# Nanobody variants against an archaeal dioxygenase beta subunit

The target is the beta subunit of an aromatic-ring-hydroxylating dioxygenase from Sulfolobaceae, possibly just one domain of it. The site combines a helix carrying charged and hydrophobic side chains, a largely hydrophobic strand, and the neighboring loops.

Target sequence: MFPREELTEFVYKEAMLLDEKKYNEWLELFTDDAFYWIPAWEDEENIVTDPNNDVSILYLPTKREMEIYVKRIMSGKAPAYNPHPRTVRMISNIIAEFNEKDYLWKIRYNWTLYVYRNLYKKLETYVGVTEMGIIKDGNGKFKIKYKKVTLINDFIENGILPLI

Starting nanobody (VHH): QVQLQESGGGLVQPGGSLRLSCAASGFTSDDFVMYWVRQAPEKGLEWVSTIDLDFGTTYYKDSVKGRFTVSRDNAKNTLYLQMNSLKPEDAAQYYCARRVFDGGNYLMKVYRGQGTQVTVSS

The structures are computed, as is every verdict on whether a mutation helps, hurts or leaves binding alone; nothing is measured. Numbering runs sequentially along each chain, without an antibody scheme, and residues are the nanobody's unless marked as the target's. Each design is made from and compared with the parent sequence, meaning the best so far.

## CDR1 and CDR2 at the target helix

Design 1 combines D30S and Y59E. D30 in CDR1 only grazes target R72, while Y59 in CDR2 rests on target R64 and I68. By the model, this design is much less likely to bind. No reliable pose emerges. Losing a ring over the helix is a plausible cause, but the two mutations are not separated.

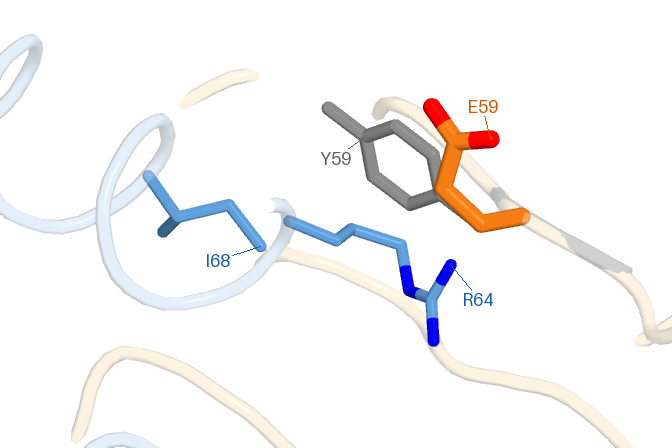
Y59E overlaid on the parent pose near target R64 and I68, with the old side chain gray, the new one orange and target residues blue. Only one of the repeated predictions is pictured each time, with dashes for its possible hydrogen bonds; the discussion ignores those that don't recur across predictions.

Design 2 pairs D52N with N105L. D52 in CDR2 sits against target I68, and N105 in CDR3 against target F155. Together they are predicted to weaken binding sharply. The nanobody cannot be placed with confidence, so either the lost charge or the new hydrophobic side chain could be responsible.

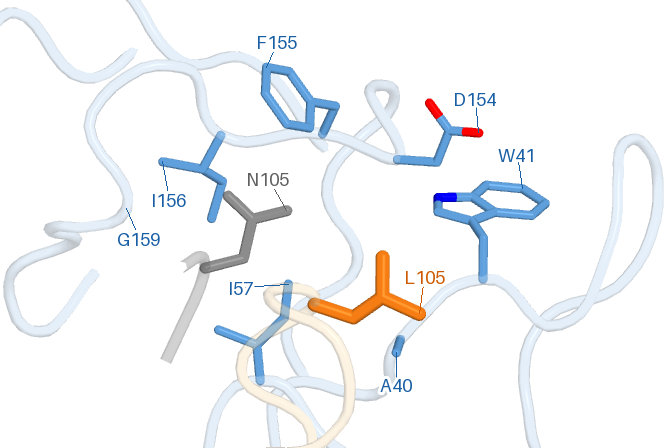
N105L overlaid on the parent pose, with target residues including I57, F155 and I156.

Design 3 makes F32I in CDR1, where the phenyl ring lies against target L60, I68, Y69 and R72. Predicted binding is far weaker, with no dependable pose. Isoleucine is hydrophobic too, so shape probably matters: a short, branched side chain cannot cover the same surface as a flat ring.

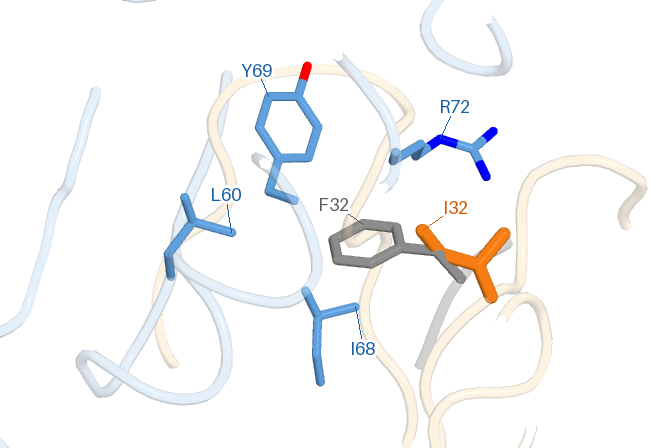
F32I overlaid on the parent pose among target L60, I68, Y69 and R72.

Design 4 carries D54R. This CDR2 aspartate forms a salt bridge with target R72 and leans on target K77. The model finds binding much less likely and offers no convincing complex. Reversing the charge presumably turns attraction into repulsion beside these basic residues.

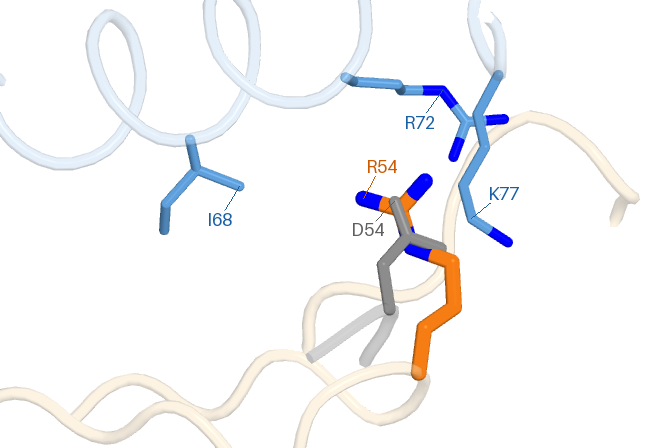
D54R overlaid on the parent pose beside target I68, R72 and K77.

Design 5 combines F32Y and T57Q. F32 occupies the patch around target I68 and Y69, while T57 in CDR2 just brushes target K71. The pair is predicted to weaken binding, and the pose is uncertain. The patch may have no room or partner for tyrosine's hydroxyl, though the glutamine could also contribute.

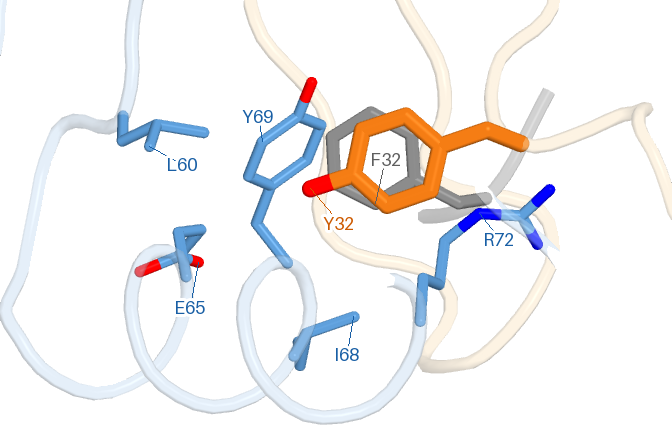
F32Y with target L60, E65, I68, Y69 and R72.

## Across the helix and strand

Design 6 makes R99V in CDR3, where the arginine lies along target Y59 and P61. The variant is less likely to bind, by the model. Its contacts are unresolved, but valine probably lacks the reach to replace arginine, and it gives up the charge as well.

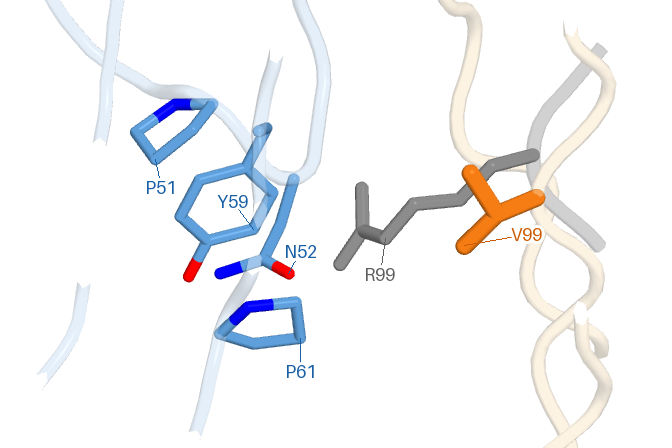
R99V with target P51, N52, Y59 and P61.

Design 7 introduces S29F at a CDR1 position that scarcely reaches target R72. Predicted binding drops steeply, and no trustworthy pose remains. So faint an original contact does not explain this; a bulky ring might disturb the loop that presents F32.

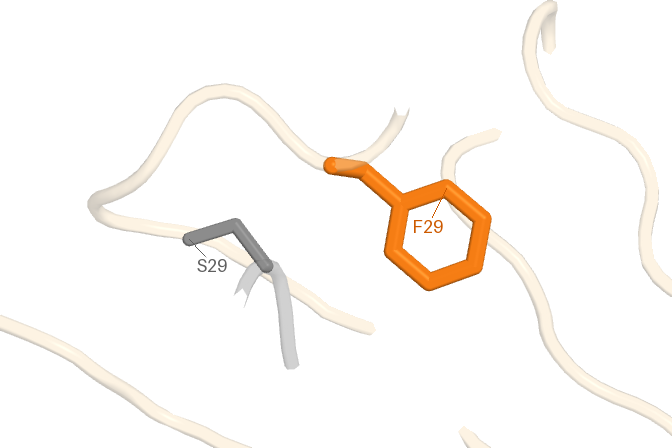
S29F, with no target residue near enough to draw.

Design 8 tries F55E in CDR2, replacing a ring that rests on target K71, S75 and K77. The mutation is predicted to weaken binding greatly, leaving no clear pose. Although glutamate complements lysine's charge, lysine also has a long hydrocarbon stem, and contact with those stems may be what this position supplies.

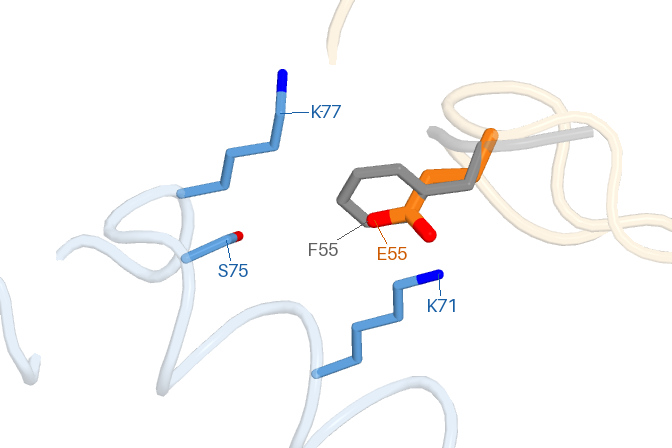
F55E overlaid on the parent pose by target K71, S75 and K77.

Design 9 changes CDR3 with N105T and M108F. N105 touches target F155. M108 makes a backbone-to-backbone hydrogen bond with target S56 and nestles against target L58 and Y59. The model rates binding less likely and settles on no pose. A rigid ring may fit the strand less well than flexible methionine, but this pair cannot establish that.

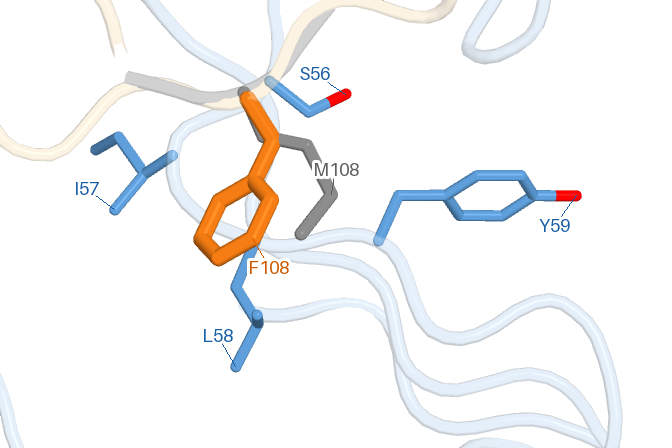
M108F along target S56, I57, L58 and Y59.

Design 10 brings D52L and F55W together in CDR2. D52 contacts target I68, and F55 covers target K71, S75 and K77. Binding becomes far less likely, by the model, with no reliable placement. Both replacements are larger, so crowding is one possibility; losing an acid near a basic surface is another.

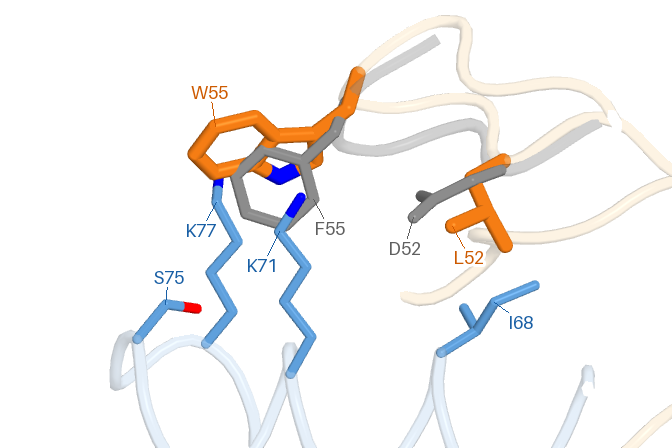
F55W and D52L overlaid on the parent pose with target I68, K71, S75 and K77.

Design 11 joins D30S with F101I. D30 is at the fringe of target R72, and F101 in CDR3 presses on target L58. The prediction is weaker binding, without a well-defined complex. Isoleucine may cover the strand less fully than a ring, although the lost charge at position 30 could matter too.

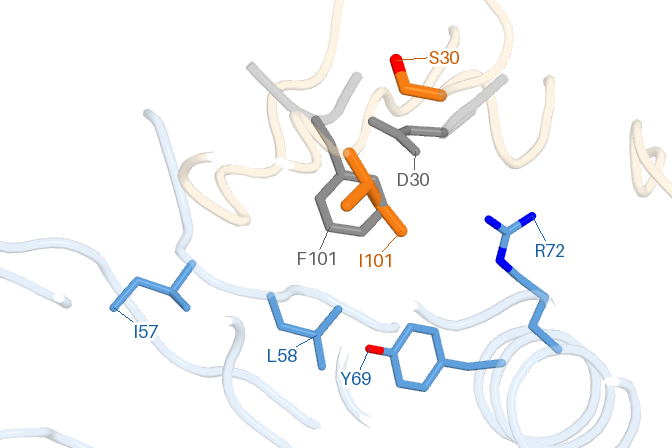
F101I and D30S with target I57, L58, Y69 and R72.

Design 12 replaces two tyrosines through Y35M and Y59L. Y35 in CDR1 meets target E65, while the nanobody's Y59 meets target R64 and I68. The model predicts much weaker binding and gives no credible pose. Both designs that remove the ring at position 59 fare badly, which suggests it is useful, but neither changes it alone.

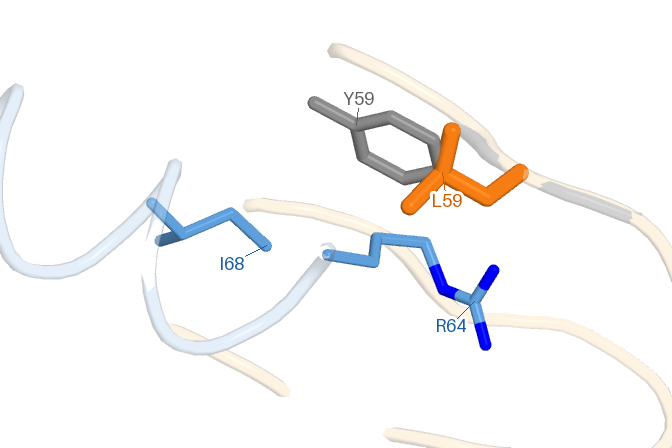
Y59L overlaid on the parent pose next to target R64 and I68.

Design 13 combines T57D and N105G. T57 lightly touches target K71, and N105 lies against target F155. This design is much more likely to bind, by the model, and becomes the parent sequence.

D57 now forms a salt bridge with target K71, while G105 only skims target I160. Elsewhere, R99 gains a salt bridge with target E65, F101 picks up target Y69, and Y35 loses its contact with target E65. The added acid suits the basic helix, and glycine may let CDR3 settle differently, but the credit belongs to the pair.

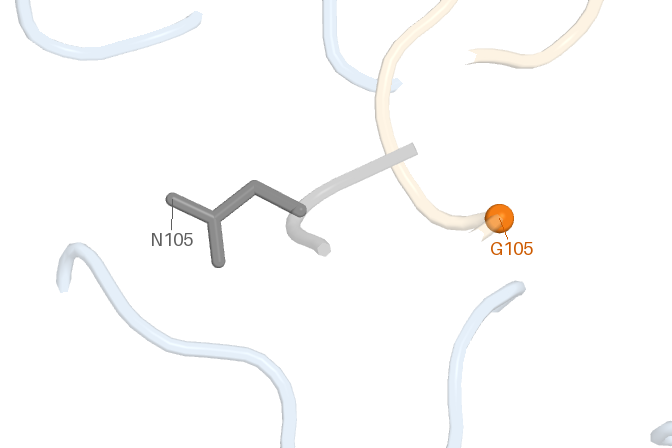
N105G, with the earlier nanobody overlaid on the new pose and no target residue close enough to draw.

## CDR3 at the strand and nearby loops

Design 14 adds V110T, where valine makes only glancing contact with target P51 and N52. It is predicted to strengthen binding and joins T57D and N105G in the parent sequence. Threonine touches the same residues just as lightly, and L107 loses its contact with target V55, so the contacts do not explain the gain. A polar group of similar size may simply suit this edge better.

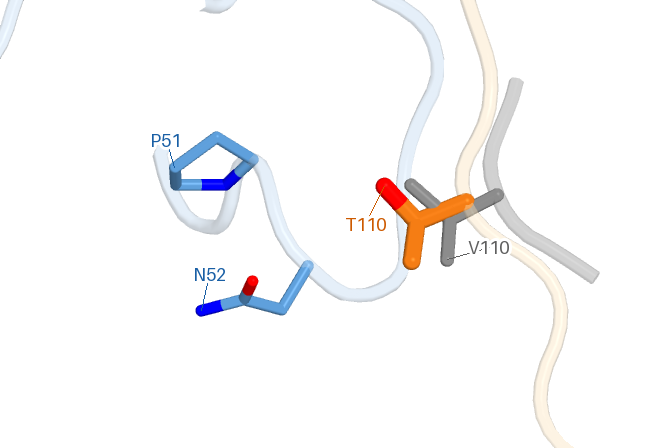
V110T beside target P51 and N52.

Design 15 pairs M108Q with K109R. M108 hydrogen-bonds through its backbone to target S56 and lies on target L58 and Y59, while K109 rests on target V55. By the model, binding is less likely, so neither mutation is kept.

Those contacts all survive, and Q108 even adds a hydrogen bond to the backbone of target Y59. However, the parent's salt bridge between D31 and target R72 disappears. That loss, or the cost of stripping water from a polar amide, may outweigh the new bond. The share due to K109R is unknown.

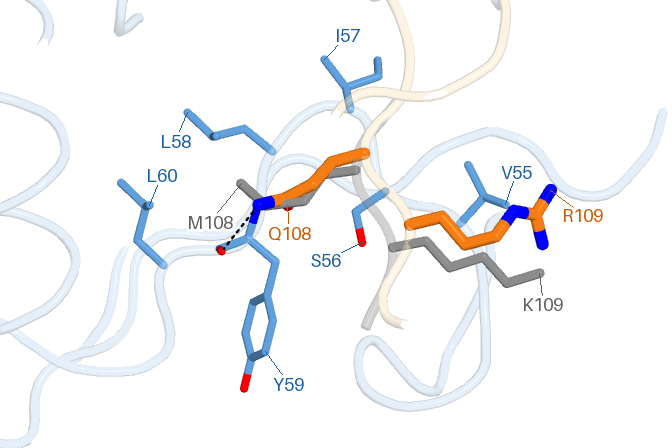
M108Q and K109R along target V55 through L60.

Design 16 makes M108F alone, replacing the methionine beside target S56, L58 and Y59. A large weakening of binding is predicted, with no dependable pose, and methionine stays. Unlike design 9, this isolates the mutation. Taken with the glutamine variant, it suggests that the strand prefers a side chain that is both flexible and nonpolar.

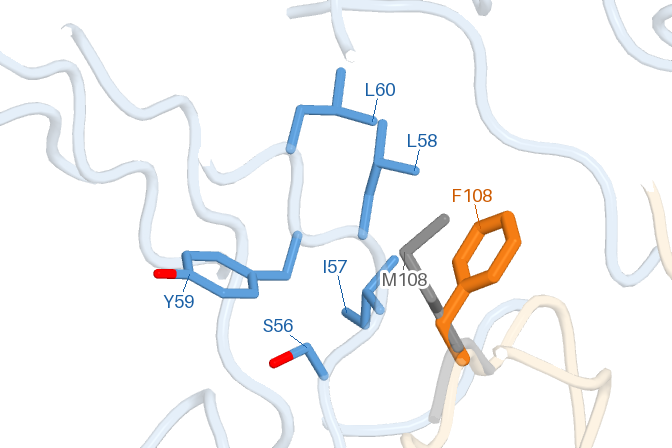
M108F along target S56 through L60.

Design 17 makes Y106G in CDR3, removing a ring that sits on target I156 in the parent sequence. The model finds this design more likely to bind, and the mutation is kept. G106 has no stable target contact, but neighboring L107 regains target V55 and adds target S56. Glycine's backbone freedom may help the loop lie along the strand, repaying the lost contact.

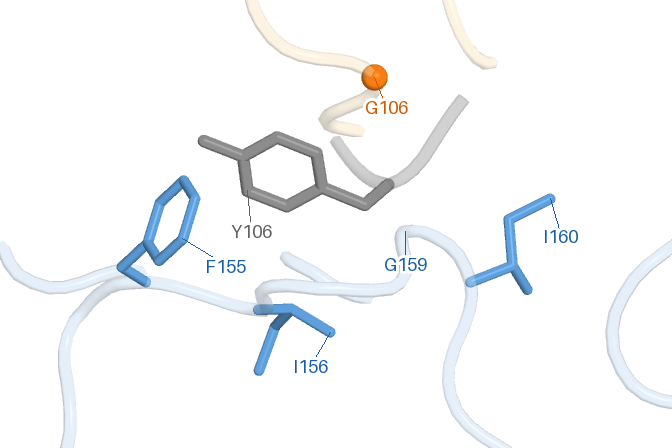
Y106G with target F155, I156, G159 and I160.

## What this target wants from a binder

The best design overall is design 17, carrying T57D, N105G, Y106G and V110T: QVQLQESGGGLVQPGGSLRLSCAASGFTSDDFVMYWVRQAPEKGLEWVSTIDLDFGDTYYKDSVKGRFTVSRDNAKNTLYLQMNSLKPEDAAQYYCARRVFDGGGGLMKTYRGQGTQVTVSS

By the model, it is far more likely to bind than the starting nanobody, though confidence in its predicted interface is only moderate.

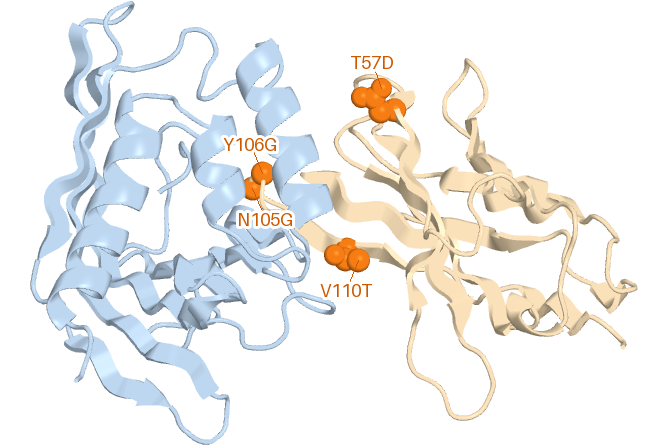
The final complex, with the target pale blue, the nanobody pale orange, and T57D, N105G, Y106G and V110T as orange spheres.

At the helix, the predictions favor complementary charges: D31 and D54 for target R72, D57 for target K71, and the long, basic R99 for target E65. They also favor phenylalanine at 32, on target L60, I68 and Y69, and at 55, against target K71, S75 and K77. V33, W47, D52 and Y59 complete the cover over target R64 and I68.

Along the strand, the favored design has hydrophobic side chains at F101, L107 and M108, with the methionine's backbone bonded to target S56 and K109 resting on target V55. Around these, the predictions favor glycine at 106 and threonine at 110. Glycine at 105 is supported only together with T57D.

They argue against a positive charge at 54, an acid at 55, isoleucine at 32, a short hydrophobic residue at 99, and phenylalanine at 29 or 108.